# A minibinder against a 2'-5' RNA ligase family protein

The target, a 2'-5' RNA ligase family protein from an unclassified Ruegeria: MTDDTALYSVWLAPNEPVLSELQVLVQEFARVRLAPSFLPHLTLLGDLPVSQAKLAQILSQHAPRIPAQELTVTGVTVGDSFFKSIYLQLSCPPQLSAAQSALAQALPATANPGRFDPHVSVVYGAVECSTQQGIHATLQRFIGSTLRFERMQLVRSSQNTPVIDWQVLKEFALPNEPESVY

The starting binder: SKKKRLFVLEYEDENGELIPFFTFVEKDEDDDEDDVNEELFELALDETKEQMKFIGLDADADLKISDFRILRVR

Predicted structure:
């Protein structure tokens, strides 16, 4: 059961030039399917039952201690759920896992629990076979490349929020040299 | 400075199925505009041939372009 008060999520946004490349692909893939477009992102935590103000406070406290992430695209996967239809599979190094875990421990439990599986979606929902074949071939160029993430985002986005209404509300920089606790 | 375009090439296979291919091509904006359009299309065709090979299609088979579109990346 999803909690209709769990309105916020935490994303990492990819850097340019990959952001623009993925954005135009997401837009064109959505257009050919008459589906809504969305911003390319990696979800750290979704469907959080916490106020925007409290979430912003926690993210501002954690961001200086989270290093910028460099993640390798390990594959292109076709999934079987609406929000994991066609996506770039990403590596999950220990520092990413640690950052995600630290944030999860500082926040109320997500209304949509599951194993952390870092990825960047390019298509939501079902796709006709021939179109899926072309999209899958197109995305092969990303396998083995490295995506850099320097921006953590507080977003209004949940399973109960129409995709067209998703909105980035705040952004927090992730440093190359994170602060440490003495 | 270079600008990036996304070409969408739709191919029709021997069974009448339409298969879209999406290719990024780059060109220096300072070049002659007439030559740029032809050169960008040729680059997109070459990249599409490579994508076809990845999914087991032969560009020299009875595949035909049925439509195409050009999109700015910015």
């Amino acid at each position: 059961m999803t909690d209709d008060t769990a309105l916020y999520s935490v994303w990492l946004a990819p850097n340019e030039p990959v952001l623009s490349e993925l954005q135009v692909l997401v837009q064109e893939f959505a257009r050919v399917r008459l589906a809504p477009s969305f911003l390319p992102h990696l979800t750290l935590l979704g469907d959080l039952p916490v106020s925007q103000a409290k979430l912003a406070q926690i993210l501002s406290q954690h961001a200086p201690r989270i290093p910028a992430q460099e993640l390798t695209v390990t594959g292109v996967t076709v999934g079987d759920s609406f929000f994991k239809s066609i996506y770039l599979q990403l590596s999950c190094p220990p520092q990413l896992s640690a950052a995600q875990s630290a944030l999860a421990q500082a926040l109320p439990a997500t209304a949509n629990p599951g194993r952390f599986d870092p990825h960047v979606s390019v298509v939501y929902g079902a796709v006709e076979c021939s179109t899926q074949q072309g999209i899958h071939a197109t995305l092969q160029r990303f396998i083995g490349s490295t995506l850099r993430f320097e921006r953590m985002q507080l977003v209004r986005s949940s399973q109960n929020t129409p995709v067209i209404d998703w909105q980035v509300l705040k952004e927090f920089a992730l440093p190359n040299e994170p602060e440490s606790v003495y | 400075s270079k600008k990036k375009r996304l070409f969408v090439l739709e191919y029709e296979d021997e069974n009448g199925e339409l298969i879209p291919f999406f290719t990024f091509v780059e060109k220096d904006e300072d070049d002659d505009e007439d030559d740029v359009n032809e050169e960008l299309f040729e680059l997109a065709l070459d990249e599409t041939k490579e994508q076809m090979k990845f999914i087991g299609l032969d560009a020299d088979a009875d595949l035909k372009i049925s439509d195409f579109r050009i999109l700015r990346v910015r």

The site spans two helical stretches of the target, roughly E21–V32 and S130–R141, mixing nonpolar and charged side chains. The binder meets it with three strands and a helix. All structures and binding outcomes here are predictions from modelled interfaces, not measurements. Each mutant is built on, and compared with, the working design, the best so far.

## 1. E17D/L18K

The predicted affinity of E17D/L18K is an improvement over the starting binder. On strand 2, residue 17 still grazes target S130, and residue 18 keeps its backbone hydrogen bond to it. The gains lie elsewhere: binder E10 pairs with target R31, and binder I19 and F22 reach target S130 and V32, respectively. Neither mutation can be credited alone; both enter the working design.

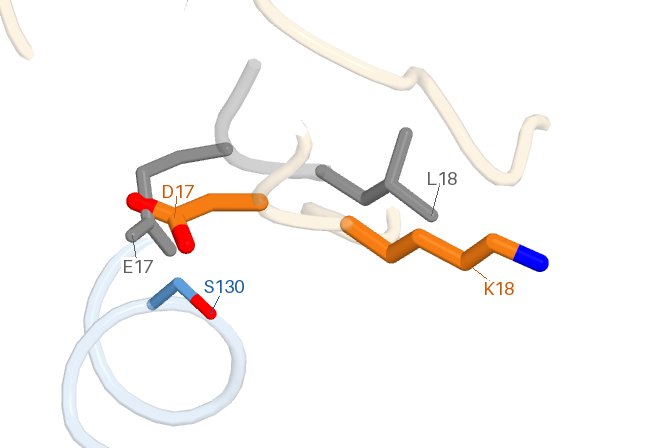
E17D/L18K near target S130, with old side chains gray, new ones orange and target residues blue. Each close-up shows one of several predicted models, with close polar atoms joined by dashes; the description keeps to bonds found in a majority of the models.

## 2. F22L/Q51G/F54Q/R69E

One would expect F22L/Q51G/F54Q/R69E to bind far more weakly, and no reliable pose emerges. The mutant removes rings that rested on target F29 and H136, a hydrogen bond to target T138 and a salt bridge to target E28. Any of these losses could matter.

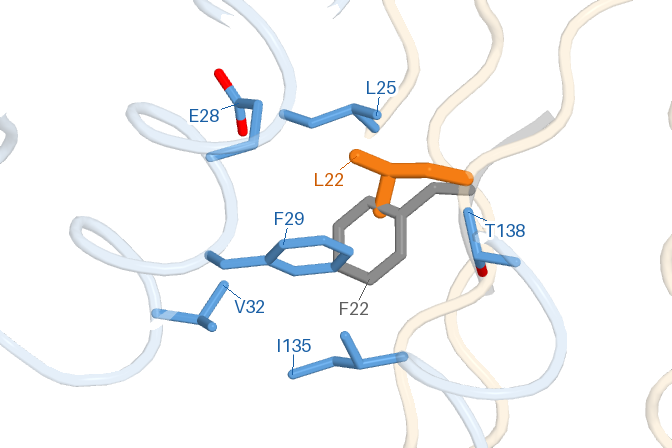
F22L beside target L25, E28, F29, V32, I135 and T138.

## 3. K18Q/Q51Y/L71S/R74E

For K18Q/Q51Y/L71S/R74E, the computed consequence is a loss in complex formation. Binder Y51 reaches target R141 but gives up the hydrogen bond to T138. Binder S71 leaves target E28, and the salt bridges of binder E10 and R69 disappear, perhaps outweighing the new packing.

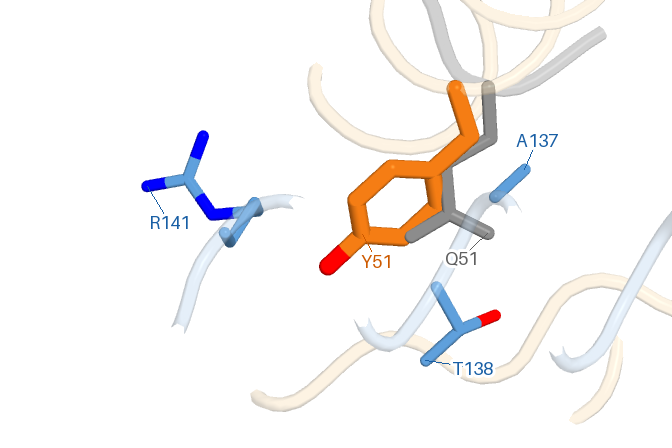
Q51Y beside target A137, T138 and R141.

## 4. F54K

With F54K, the complex is predicted to be less stable. The phenylalanine on the binder's helix covers target H136, A137 and Q140, whereas lysine only brushes Q140. A flexible, charged chain appears a poor substitute for that broad nonpolar face.

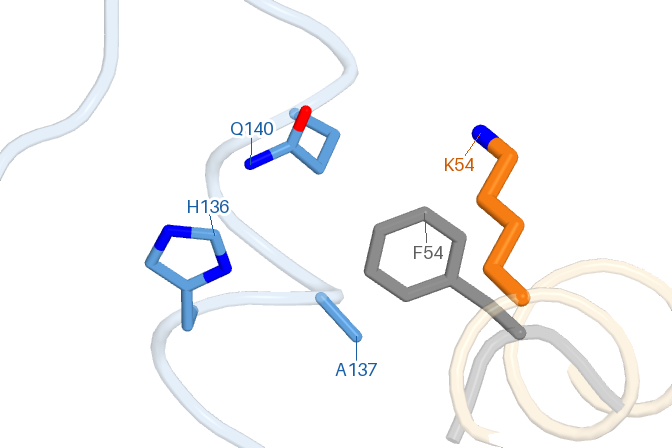
F54K beside target H136, A137 and Q140.

## 5. K18L/F22D/F24H/F54L

The K18L/F22D/F24H/F54L mutant loses much of its predicted affinity and cannot be placed with confidence. Aspartate puts a charge where binder F22 met nonpolar surface and target E28, while histidine brings polarity to binder F24's site on target V24 and L25. Both are plausible, unseparated causes.

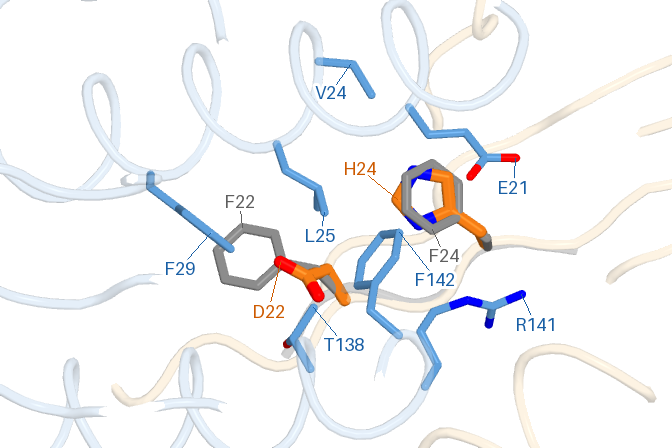
F22D/F24H laid onto the earlier pose, near target E21, V24, L25, F29, T138 and R141.

## 6. K27V

Modelled affinity for K27V rises above that of the working design. Neither lysine nor valine at this strand 2 position touches the target steadily. Binder F21 gains packing on target A137, but other contacts lapse, so the interface offers no clear explanation. K27V is carried forward.

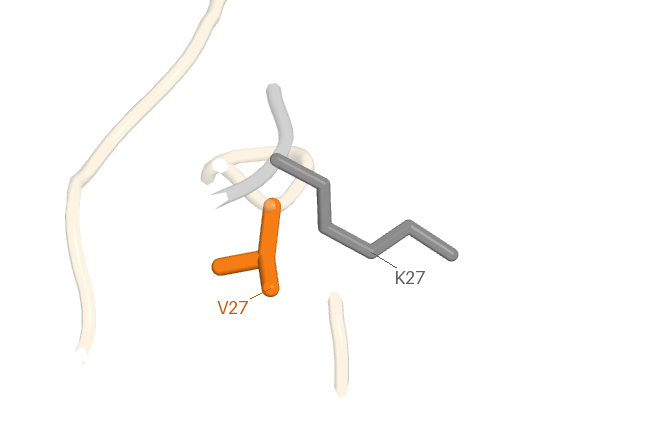
K27V, with the old binder laid onto the new pose and no target residue close enough to draw.

## 7. D17E/K18L/T23V/R74Y

D17E/K18L/T23V/R74Y should, by prediction, bind much less tightly. In the working design, binder R74 now lies on target V24, hydrogen-bonds to Q27 and forms a salt bridge with E28. Tyrosine keeps some packing and hydrogen-bonds to E28, but cannot pair charges. Binder E17 also approaches target E128, so less favorable electrostatics may contribute at both positions.

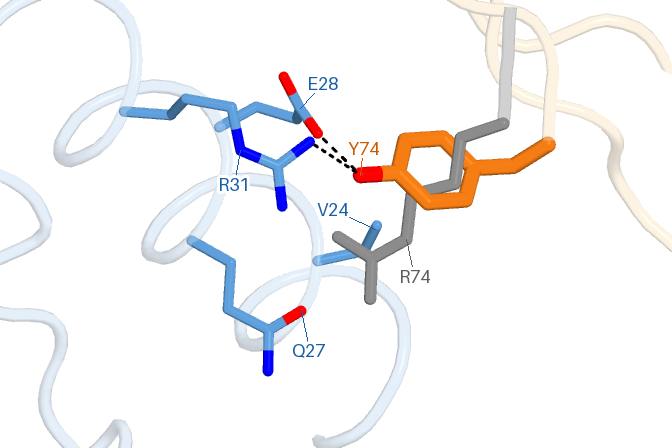
R74Y beside target V24, Q27, E28 and R31.

## 8. N37T/I55L/D60G/A61P

N37T/I55L/D60G/A61P brings a predicted gain in binding. Binder L55 packs against target Q133 and A137 as isoleucine did, and neighboring F54 regains target H136 and A137. The other mutations lie in loops away from the target and might act through the binder's conformation. All four join the working design, with their shares unknown.

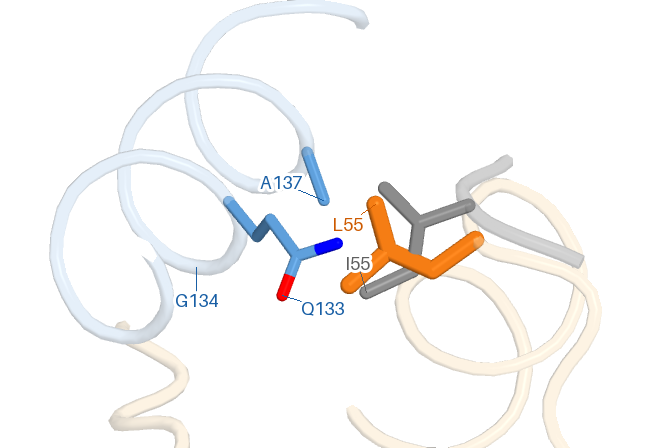
I55L beside target Q133, G134 and A137.

## 9. F24Y/F54N

Given F24Y/F54N, the modelled complex becomes far less stable. Binder Y24 retains its packing and adds a hydrogen bond to the backbone of target E21, but binder N54 merely skims target Q140. Lost coverage at 54 is the more visible cause, although burying a hydroxyl at 24 could also cost.

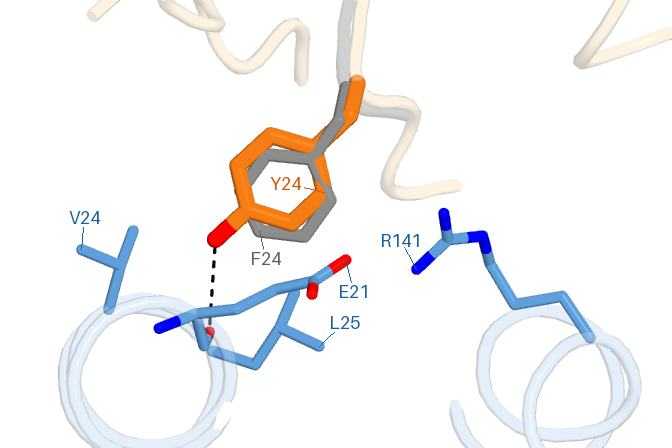
F24Y beside target E21, V24, L25 and R141.

## 10. L6Q

The L6Q mutant suffers a large drop in predicted affinity, with no dependable pose. Leucine on strand 1 lies against target V24 and E28. Glutamine is similar in size but polar, suggesting that this position needs hydrophobic character.

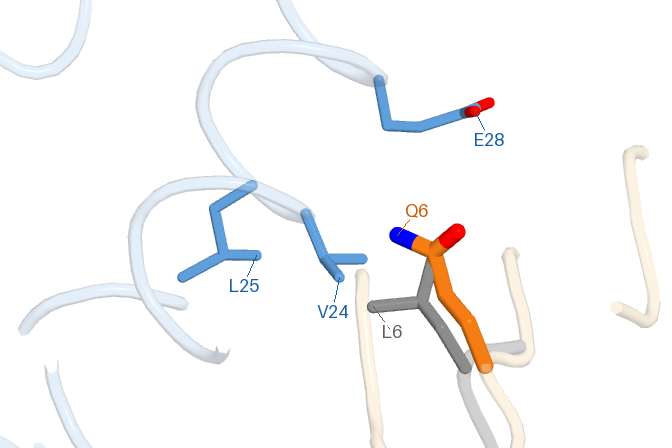
L6Q beside target V24, L25 and E28.

## 11. R72Q/R74Y

Computed affinity for R72Q/R74Y shows a steep decline. Both strand 3 arginines form salt bridges with target E28, and neither replacement holds any steady contact. A new bridge from binder E47 to target R141 evidently fails to compensate. Positive charge seems useful here, despite target R31 nearby.

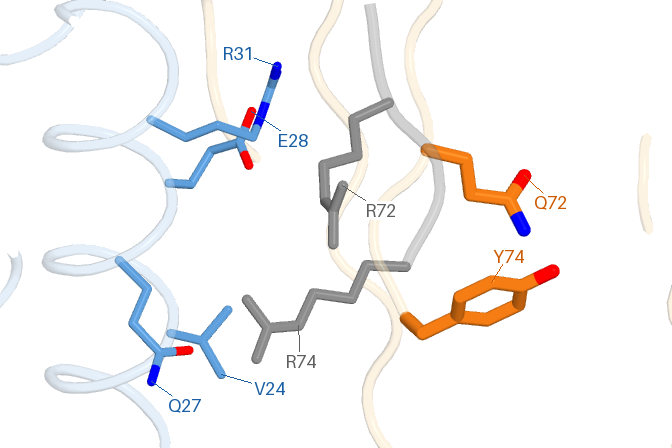
R72Q/R74Y beside target V24, Q27, E28 and R31.

## 12. F22V/R74S

One would expect much weaker binding from F22V/R74S. Binder V22 keeps the backbone hydrogen bond to target T138 and touches L25 and F29, but no longer packs against E28, V32 or T138. Binder S74 loses the target altogether. Both side chains are probably too short.

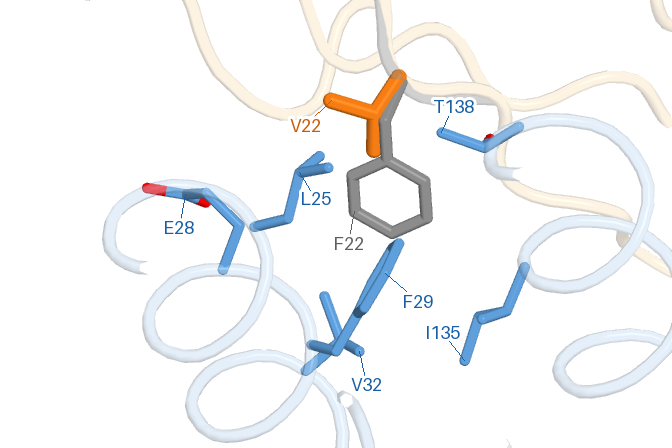
F22V beside target L25, E28, F29, V32, I135 and T138.

## 13. Q51L

Q51L makes little difference to predicted complex formation. Leucine on the binder's helix still packs against target T138, but gives up the hydrogen bond to it and the contact with A137. That bond therefore looks dispensable. The working design keeps Q51.

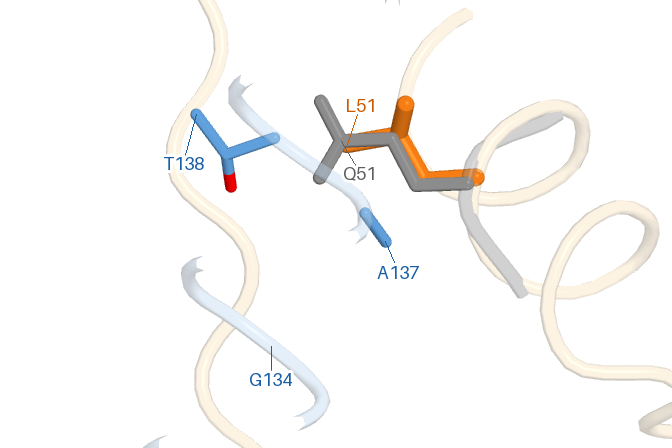
Q51L beside target G134, A137 and T138.

## 14. L6D/F54M/R72K/R74N

If the binder acquires L6D/F54M/R72K/R74N, the predicted complex is far less stable and its pose uncertain. Aspartate puts negative charge where leucine met target V24 and E28, and asparagine cannot form a salt bridge. These changes obscure whether the milder F54M and R72K are tolerable.

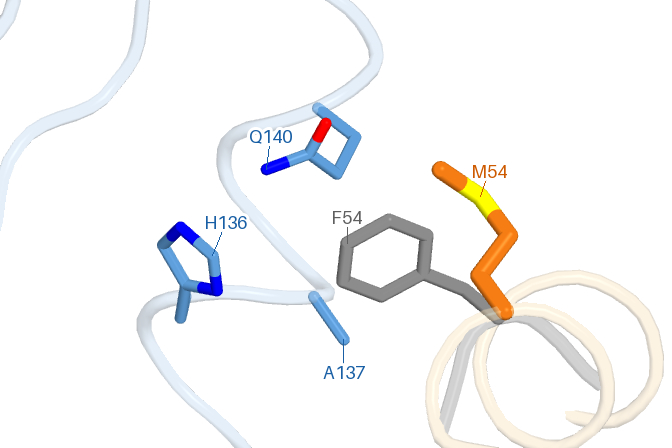
F54M laid onto the earlier pose, near target H136, A137 and Q140.

## 15. L55A

The L55A mutant roughly keeps its predicted affinity. Alanine loses target A137 but still touches Q133 and adds a backbone hydrogen bond to it. Bulk seems unnecessary at this helix position, though the working design retains L55.

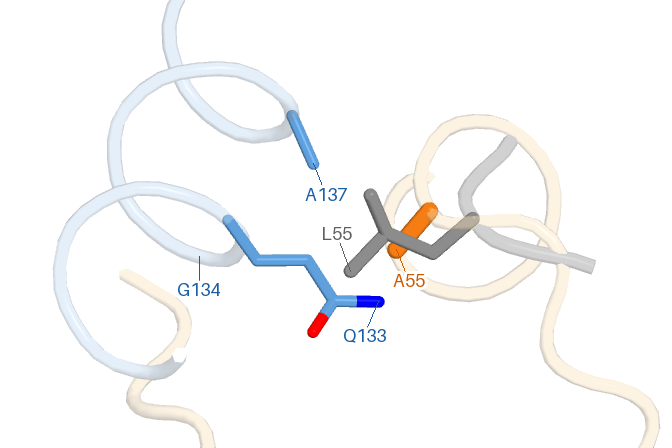
L55A beside target Q133, G134 and A137.

## 16. F22Y/F54V

Predicted affinity for F22Y/F54V falls well below that of the working design. Binder Y22 keeps most of phenylalanine's contacts but loses target V32, while binder V54 no longer reaches target H136. A hydroxyl in nonpolar surroundings, reduced coverage, or both may be responsible.

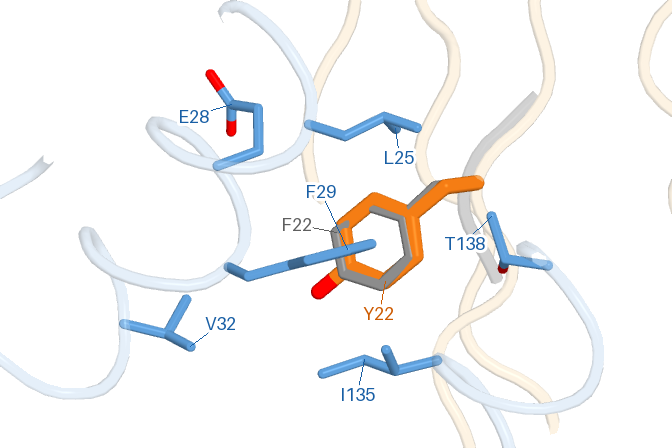
F22Y beside target L25, E28, F29, V32, I135 and T138.

## 17. F22Q

F22Q is expected to bind far more weakly, and the modelled complex has no trustworthy arrangement. The original ring spans the target's helices, touching E28, F29, V32 and T138. Glutamine could still supply the backbone hydrogen bond, so this single mutation points to the ring itself as important.

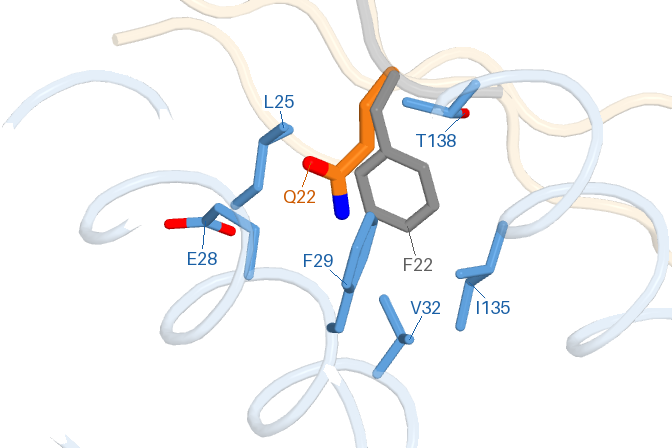
F22Q laid onto the earlier pose, near target L25, E28, F29, V32, I135 and T138.

## 18. P20H/Q51L

The modelled consequence of P20H/Q51L is a large loss in binding. Binder H20 touches target V32 instead of T131, binder L51 touches only target A137, and binder I19 leaves target S130. Since Q51L alone is about neutral, P20H is the likelier cause, perhaps because proline shapes this part of strand 2.

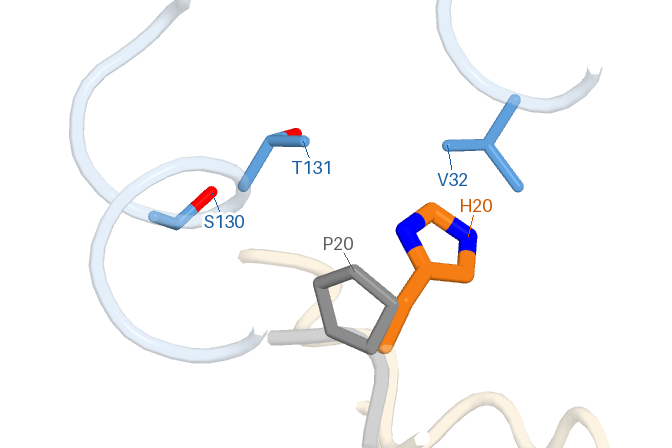
P20H beside target V32, S130 and T131.

## The resulting design

The best design is mutant 8, carrying E17D/L18K/K27V/N37T/I55L/D60G/A61P. It has a confidently modelled interface and is predicted to bind far better than the starting binder.

Its sequence: SKKKRLFVLEYEDENGDKIPFFTFVEVDEDDDEDDVTEELFELALDETKEQMKFLGLDAGPDLKISDFRILRVR

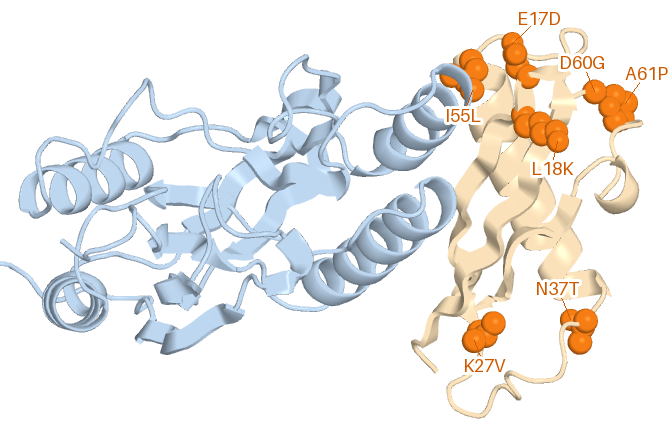
The final complex, with the target pale blue, the binder pale orange and side chains that differ from the start as orange spheres.

## What the target wants

The predictions favor a nonpolar center: binder F22 between the target's helices, L6 against target V24, and F54 over target H136, A137 and Q140. Single mutations to polar or charged residues weaken predicted binding at each. Binder F24, on target V24 and L25, also looks worth keeping, although it is never changed alone.

Around that center, the models favor arginines at binder 72 and 74 facing target E28, proline at 20 against target T131, and strand 2 backbone hydrogen bonds to target S130 and T138. This evidence is less direct, coming from combined mutations and modelled contacts. Binder positions 51 and 55 are more permissive, accepting leucine and alanine, respectively.

The changes to avoid are those that shrink the aromatic side chains, make the center polar or remove positive charge near target E28. The predicted gains all leave that center intact and come from its margins or from residues outside the interface.